# Side-chain replacements in a nanobody directed at 4a-hydroxytetrahydrobiopterin dehydratase

The target is 4a-hydroxytetrahydrobiopterin dehydratase from Dothideomycetes.

Target sequence: MQPKIATGEDENKVKSELEELVSSGWQLDKNEVQVAKTYHLASYRNVKFLSLEIMSRSQLKNHHPVLTTTVSSVTVHWTTHNPPGLTEKDTLMAKYCDNVAEIIGTVDPEESKKCGSAQSQI

Starting nanobody, numbered sequentially along the chain: EVQLQESGGGLVQAGGSLRLSCAASGSTVSFQLAGWYRQAPGKQREVVAVILTDGATIYVDSVKGRFTISRDNAKNTVYLQMNSLKPEDTAVYYCNVLRLTRRISNEWGKGTLVTVSS

Structure prediction before any mutation:
Amino acid sequence: MQPKIATGEDENKVKSELEELVSSGWQLDKNEVQVAKTYHLASYRNVKFLSLEIMSRSQLKNHHPVLTTTVSSVTVHWTTHNPPGLTEKDTLMAKYCDNVAEIIGTVDPEESKKCGSAQSQI
Amino acid sequence: EVQLQESGGGLVQAGGSLRLSCAASGSTVSFQLAGWYRQAPGKQREVVAVILTDGATIYVDSVKGRFTISRDNAKNTVYLQMNSLKPEDTAVYYCNVLRLTRRISNEWGKGTLVTVSS
Repeated sequence: MQPKIATGEDENKVKSELEELVSSGWQLDKNEVQVAKTYHLASYRNVKFLSLEIMSRSQLKNHHPVLTTTVSSVTVHWTTHNPPGLTEKDTLMAKYCDNVAEIIGTVDPEESKKCGSAQSQI
Repeated sequence: EVQLQESGGGLVQAGGSLRLSCAASGSTVSFQLAGWYRQAPGKQREVVAVILTDGATIYVDSVKGRFTISRDNAKNTVYLQMNSLKPEDTAVYYCNVLRLTRRISNEWGKGTLVTVSS
């Protein structure tokens, strides 16, 4: 993969961190300037809580993602706009997302489809 | 190195109570999120309770009203109060905490056995 790393970054370090994220399910976009991942959750309550934890950390770090939610999923995109490209801010926030998702618990995509019609599970 | 120490497990009669504790020793960094999980013999590990950064809590339906997760940030400790225990609660209980250092990491405890006899 050939990520577009922002000017002024340690390119080898950021590239190594991106490779780890890809191995954990993050994907580079077709322009190779952002990473994204979708988490599937057992309930809309957990969608709300995961989103809130990410937004709270983003506010603290003054680095903000694009978040897209459905009734049973959260998709998170990370990139840096100034300077443009991928930075360590993106990789650190992506790792934070993975760690919060592990605590809250995620489900397989098939299980998440039961969110609106089946009994709630954590 | 940080180590999680779980305590409070044991053998208890149905209807009884136990309080589990999970403390981080040797750490200078507070945890932010924490959860309790359990694995019964022959079953997959399941989440039991989670406490979020702002103190909000999540419980699996089978323990609502009987179990309470809480934390004491001054002691870097998370608790699981288990009341009205049932034989179905028999499992190894694990804690997992999110620790914020230069390297963001989750830390698992080693587990503590809870056995509820009928």

All structures and changes in binding described here are computed predictions, not measurements.

## Trial 1

The first replacements are p.Ala34Gly/p.Ile58Met/p.Leu100Phe. Binder Ala34 grazes target Ile103, Ile58 rests on target Phe49 and Ile122, and Leu100 lies against target Arg57 and Tyr96.

The variant ranks lower than the start and is dropped. Met58 trades target Ile122 for Ile104, while Gly34 and Phe100 keep the old partners. Binder Asn106 loses its hydrogen bond to target Glu102 and its packing against Ile103, so part of the cost may be indirect.

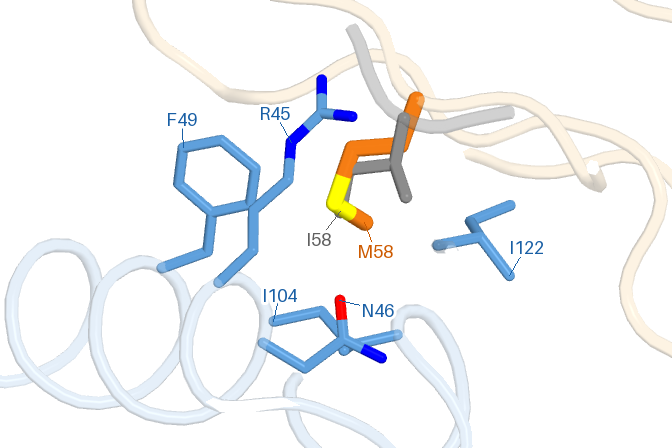
The p.Ile58Met site, with the old side chain gray, the new one orange, and target residues including Phe49, Ile104 and Ile122 blue. Only one of the repeated predictions is pictured each time, with dashes for its possible hydrogen bonds; only those that persist from model to model count as bonds in the text.

## Trial 2

In p.Ser30Ala/p.Thr101Asp, a CDR1 residue and a CDR3 residue change, neither in steady contact with the target.

The pair is predicted to be helpful and is carried forward. Neither new residue engages the target, and binder Asn106 stops packing against target Ile103, so the contacts do not explain the gain.

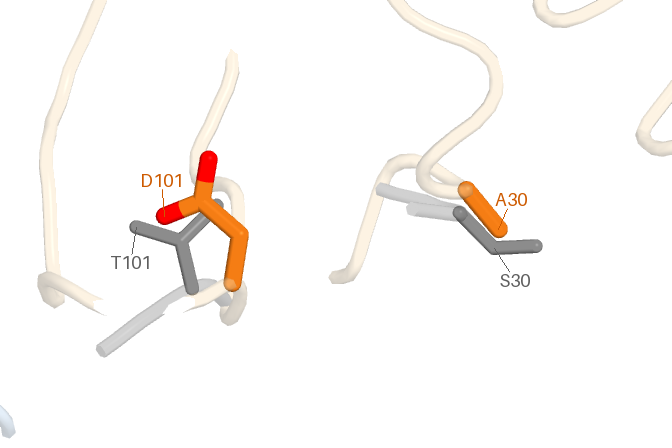
The p.Ser30Ala/p.Thr101Asp sites, with no target residue near enough to draw.

## Trial 3

This trial combines p.Ile58Pro/p.Tyr59Phe/p.Leu98Phe/p.Asn106Val. In CDR2, Ile58 contacts target Phe49 and Ile122, and Tyr59 brushes target Arg45 and Ile122. In CDR3, Leu98 meets target Tyr96 and Asn99, and Asn106 hydrogen-bonds to the latter's backbone.

The result is a far poorer predicted binder than the best design so far and is discarded. It cannot be placed reliably on the target, so its contacts are unknown. Proline may distort the CDR2 strand, and valine cannot form a side-chain hydrogen bond.

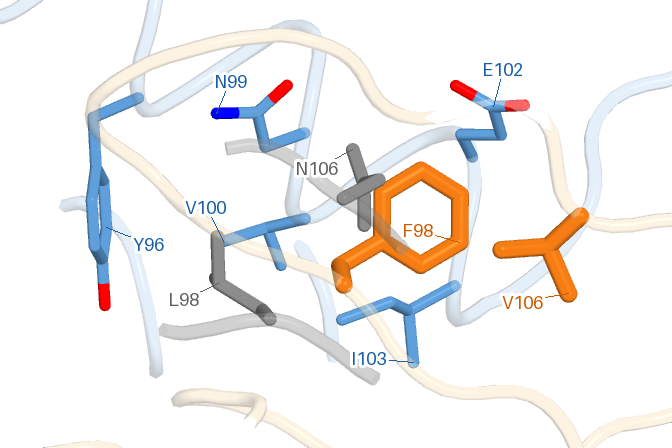
The p.Leu98Phe/p.Asn106Val sites beside target Tyr96, Asn99 and Glu102.

## Trial 4

The set p.Val50Ser/p.Leu52Tyr/p.Asn106Arg alters Val50, which touches target Ile103; Leu52, which sits against target Phe49 and Ile104; and Asn106, which contacts target Asn99 and Glu102.

It ranks far lower and is not kept. No dependable bound arrangement emerges, although adding polar groups against a hydrophobic patch is a plausible cost.

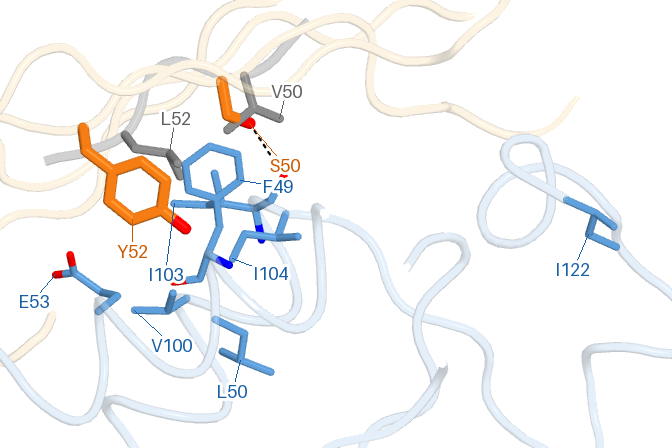
The p.Val50Ser/p.Leu52Tyr sites with target Phe49, Ile103 and Ile104.

## Trial 5

Before p.Thr53Asn/p.Ile104Gln, binder Thr53 hydrogen-bonds to target Glu53 through both backbone and side chain. Binder Ile104 lies along target Lys95, Tyr96 and Asn99.

The pair is predicted to be harmful and is dropped. Asn53 keeps only the backbone bond, and binder Asp54 approaches the like-charged target Glu53. Gln104 bonds to the backbone of target Leu92 but packs only against Tyr96. The new bond apparently fails to offset these costs.

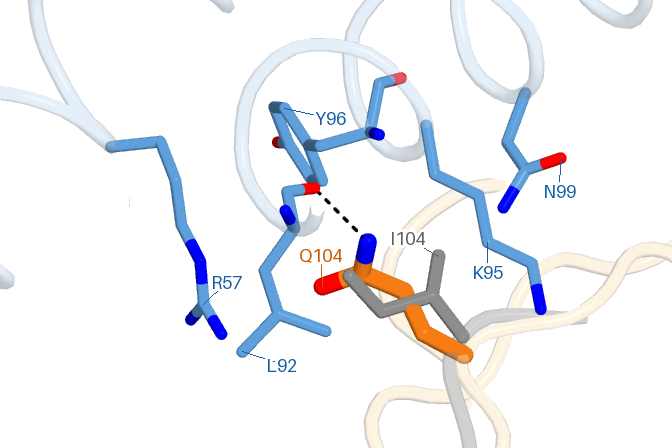
The p.Ile104Gln site with target Leu92, Lys95, Tyr96 and Asn99.

## Trial 6

The replacements are p.Phe31Asn/p.Arg102Asp/p.Asn106Gln. Of the old residues, only Asn106 steadily engages the target, bonding to the backbone of its Asn99 and packing against Asn99 and Glu102.

The variant ranks higher and becomes the best design so far. The nanobody shifts, and both the Asn31 backbone and neighboring Gln32 now hydrogen-bond to target Arg57. Asp102 grazes target Leu92. Gln106 packs against target Ile103, which loses its packing with binder Leu33 and Val50 and its hydrogen bond with binder Tyr37. New CDR1 anchoring may outweigh those losses, but no single replacement can be credited.

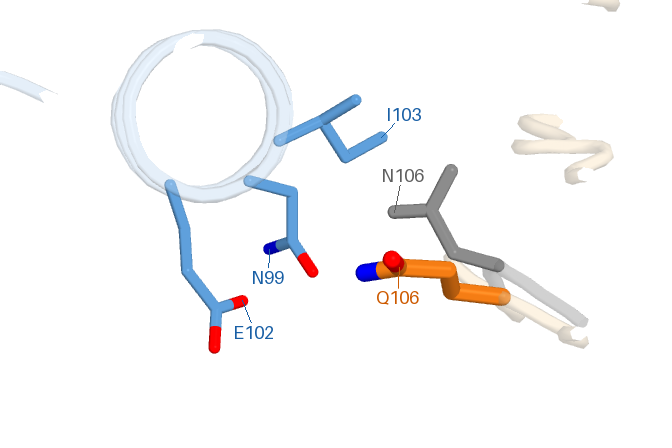
The p.Asn106Gln site near target Asn99, Glu102 and Ile103, with the old binder superimposed on the new pose.

## Trial 7

Next comes p.Gln32Asn/p.Ala34Met/p.Asp54Ala/p.Ile104Val. Binder Gln32 and Asp54 hydrogen-bond to target Arg57 and Ser56 respectively, and Ala34 has no steady partner. Binder Ile104 covers target Leu92, Lys95, Tyr96 and Asn99.

This design is expected to be a stronger binder, and all four replacements are retained. Both hydrogen bonds disappear and Met34 makes no lasting contact, while Val104 keeps all the packing except that on target Leu92. Binder Gln106 gains a hydrogen bond to target Asn99, although binder Lys64 nears the like-charged target Arg45. The new bond, or removal of an acid near target Glu53, could account for the improvement.

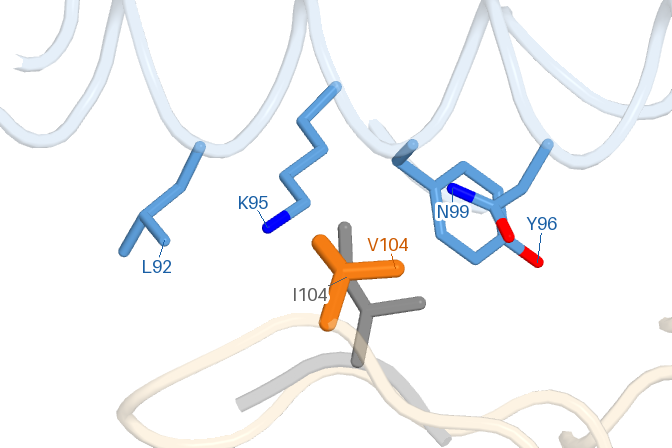
The p.Ile104Val site with target Leu92, Lys95, Tyr96 and Asn99.

## Trial 8

The pair p.Tyr59Leu/p.Arg103Lys changes residues that only skim target Ile122 and Leu92, respectively.

It is predicted to be harmless but brings no gain and is not adopted. Leu59 has no steady contact, and Lys103 skims the target as arginine does. Both positions seem peripheral.

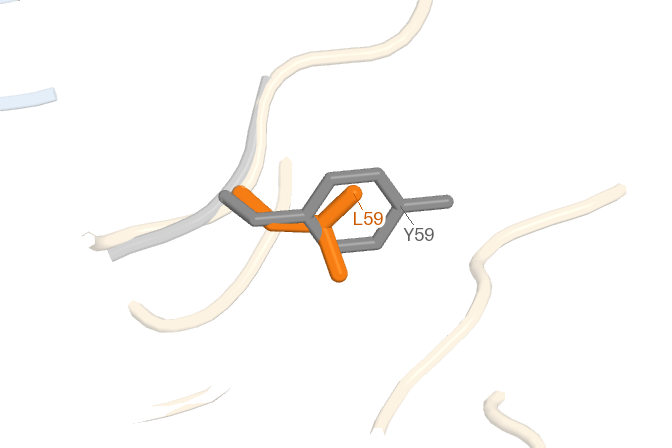
The p.Tyr59Leu site, with no target residue close enough to show.

## Trial 9

In p.Leu52Phe/p.Ile58Glu/p.Leu100Arg, the first two old residues share target Phe49, with Ile58 also reaching target Ile122. Binder Leu100 nestles among target Arg57, Lys61, Leu92 and Tyr96.

The variant is far inferior by the score and is rejected. Phe52 adds contacts with target Glu53 and Ile104, and Glu58 forms a salt bridge with target Arg45. Arg100, however, loses target Leu92 and Tyr96 and brings positive charge beside Lys61. Lost packing and repulsion there may outweigh the new interactions.

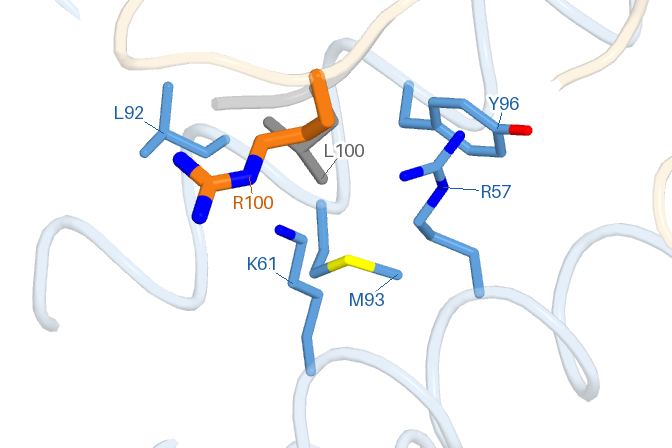
The p.Leu100Arg site among target Arg57, Lys61, Leu92 and Tyr96.

## Trial 10

This trial makes p.Ala56Trp/p.Leu98Thr/p.Val104Met. Binder Ala56 lightly touches the target's Phe49 and Leu52. Leu98 spans target Tyr96, Asn99, Val100 and Ile103, and Val104 meets target Lys95, Tyr96 and Asn99.

A much weaker binder is expected, and the set is dropped. Trp56 packs more fully and Met104 preserves valine's partners, but Thr98 merely grazes target Asn99. Threonine is probably too short and polar to fill leucine's place.

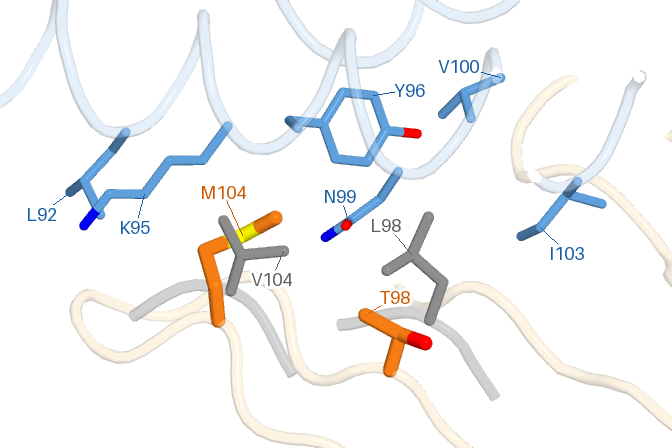
The p.Leu98Thr/p.Val104Met sites with target Lys95, Tyr96, Asn99 and Ile103.

## Trial 11

The replacements are p.Leu33Ile/p.Val50Ile/p.Tyr59Arg/p.Leu98Tyr. Binder Leu33 lies against target Glu53, Val100 and Ile103, sharing the last two with binder Leu98. Val50 and, more faintly, Tyr59 touch target Ile122.

The design ranks far lower and is set aside. The nanobody moves, leaving Ile33 and Tyr98 only target Ile103, while Ile50 and Arg59 have no steady partners. Binder Thr53 also loses its bond to target Arg57. Shape appears to matter here as well as hydrophobicity.

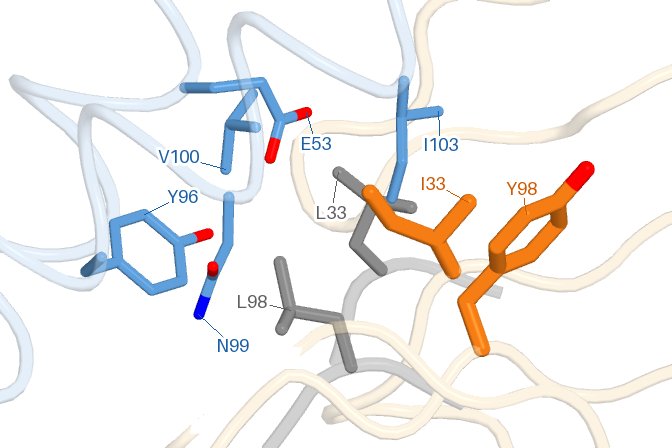
The p.Leu33Ile/p.Leu98Tyr sites with target Glu53, Tyr96, Val100 and Ile103.

## Trial 12

In p.Asn32Arg/p.Asp102Arg/p.Val104Leu, the first two old residues just reach target Arg57 and Leu92, respectively. Val104 rests on target Lys95, Tyr96 and Asn99.

The outcome is a poorer predicted binder, which is not kept. Arg32 still only grazes target Arg57. Arg102 gains a salt bridge to target Glu17 and hydrogen bonds to Glu88 and Thr91, but approaches target Lys13. Leu104 reaches target Leu92, while binder Leu100 loses target Leu92 and Lys61, and Gln106 loses its bond to target Asn99. New polar contacts at the edge seem not to repay these central losses.

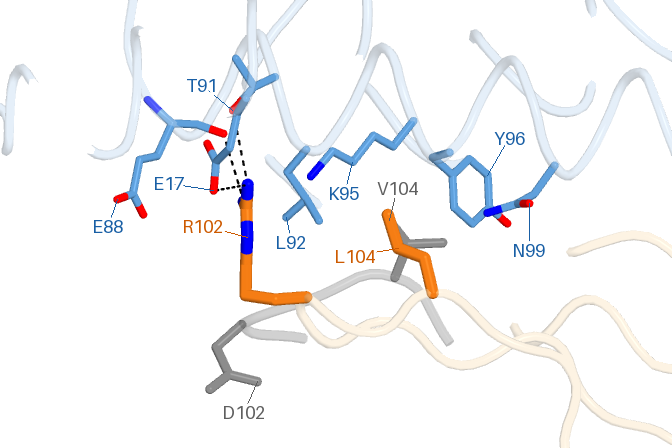
The p.Asp102Arg/p.Val104Leu sites with target Glu17, Glu88, Thr91 and Leu92.

## Trial 13

The set is p.Asn32Trp/p.Thr53His/p.Tyr59Asn/p.Gln106Asn. Binder Asn32 and Tyr59 make only marginal contacts, whereas Thr53 hydrogen-bonds to target Glu53 and Arg57, and Gln106 to target Asn99.

The combination is predicted to be very harmful and is discarded. Trp32 and His53 both pack against target Arg57, but His53 retains only the backbone hydrogen bond to Glu53. The shorter Asn106 scarcely reaches target Asn99. The missing side-chain hydrogen bonds are the likely cost.

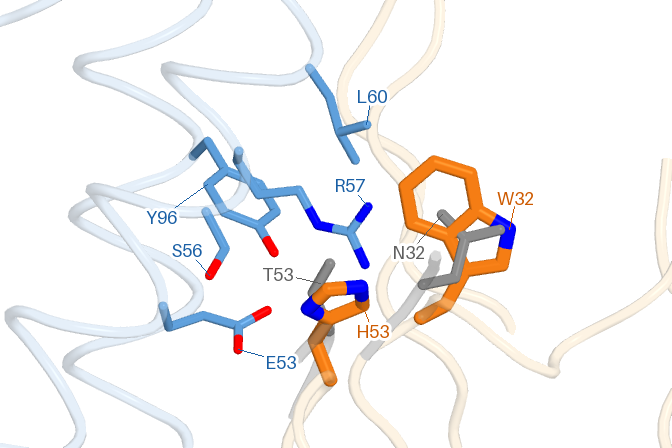
The p.Asn32Trp/p.Thr53His sites with target Glu53, Ser56 and Arg57.

## Trial 14

With p.Leu33His/p.Leu98Trp/p.Val104Glu, both leucines covering target Val100 and Ile103 change, as does the valine against target Lys95, Tyr96 and Asn99.

By the score this variant is far inferior, and it is dropped. In a shifted complex, His33 makes only glancing contacts, Trp98 has no steady partner, and Glu104 exchanges packing for a hydrogen bond to target Asn99. Binder Asn31 loses its bond to target Arg57. Added bulk and polarity probably disrupt the hydrophobic center.

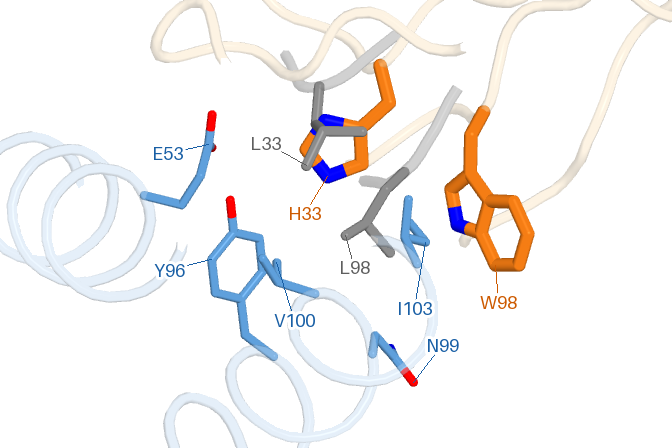
The p.Leu33His/p.Leu98Trp sites with target Glu53, Tyr96, Val100 and Ile103.

## Trial 15

Before p.Asn32Gln/p.Ile58Lys/p.Val104Leu, Asn32 brushes target Arg57, Ile58 contacts target Phe49 and Ile122, and Val104 meets target Lys95, Tyr96 and Asn99.

The variant ranks lower and is not retained. Gln32 hydrogen-bonds to target Arg57, and Lys58 keeps isoleucine's partners while bonding to the backbone of target Ile122. Yet target Asn99 loses its packing with binder position 104 and its bond with Gln106. Both losses also accompany Leu104 in trial 12, suggesting that leucine fits less well than valine.

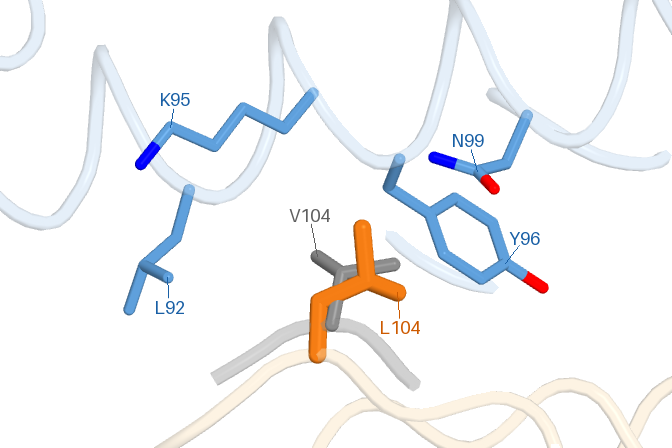
The p.Val104Leu site with target Lys95, Tyr96 and Asn99.

## Trial 16

In p.Asn32Arg/p.Leu52Ile/p.Leu98Phe, the outgoing Asn32 skims target Arg57, binder Leu52 rests on target Phe49, and Leu98 covers target Tyr96, Asn99, Val100 and Ile103.

The design is expected to be a far weaker binder and is rejected. Arg32 places like charge beside target Arg57, and Ile52 leaves Phe49 for the target's own Leu52. Phe98 loses target Val100, and Gln106 loses its bond to target Asn99. Repulsion and poorer fit may both contribute.

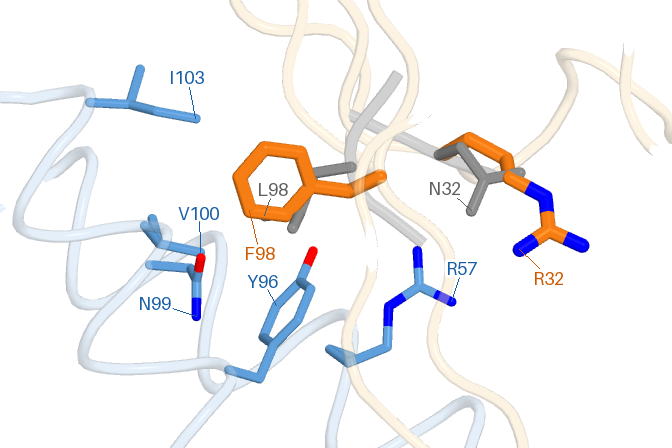
The p.Asn32Arg/p.Leu98Phe sites with target Arg57, Tyr96, Val100 and Ile103.

## The best design and what the predictions favor

The best design overall comes from trial 7 and includes the replacements of trials 2 and 6. It ranks far higher than the starting nanobody.

Final sequence: EVQLQESGGGLVQAGGSLRLSCAASGSTVANNLMGWYRQAPGKQREVVAVILTAGATIYVDSVKGRFTISRDNAKNTVYLQMNSLKPEDTAVYYCNVLRLDDRVSQEWGKGTLVTVSS

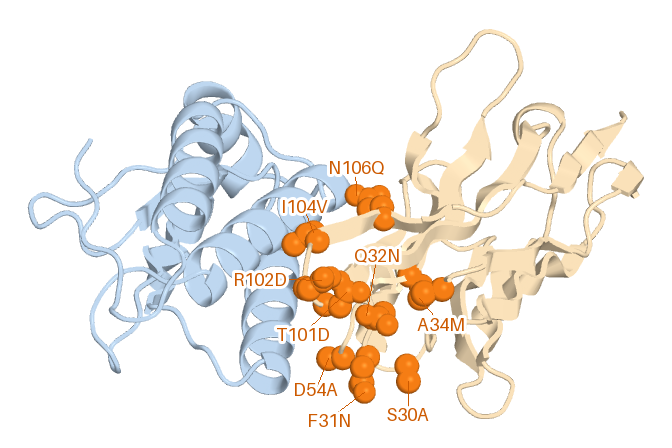
The final complex, with the target pale blue, the binder pale orange, and side chains that differ from the start as orange spheres.

Because replacements always come in groups, preferences at single positions are inferences. The predictions favor aliphatic side chains against the target's helices: leucines at binder positions 33 and 98 over target Val100 and Ile103, binder Leu52 and Ile58 on target Phe49, and binder Leu100 among target Arg57, Lys61, Leu92 and Tyr96. A beta-branched residue at binder position 104, valine in the best design, suits the surface around target Tyr96.

Around this packing, they favor hydrogen bonds from binder Thr53 to target Glu53 and Arg57, from the Asn31 backbone to target Arg57, and from Gln106 to target Asn99.

They disfavor aromatic or polar substitutes for the central leucines, especially binder Leu98, as well as arginine facing target Arg57 or Lys61. Extra salt bridges bring no predicted net benefit in the variants that also give up central packing.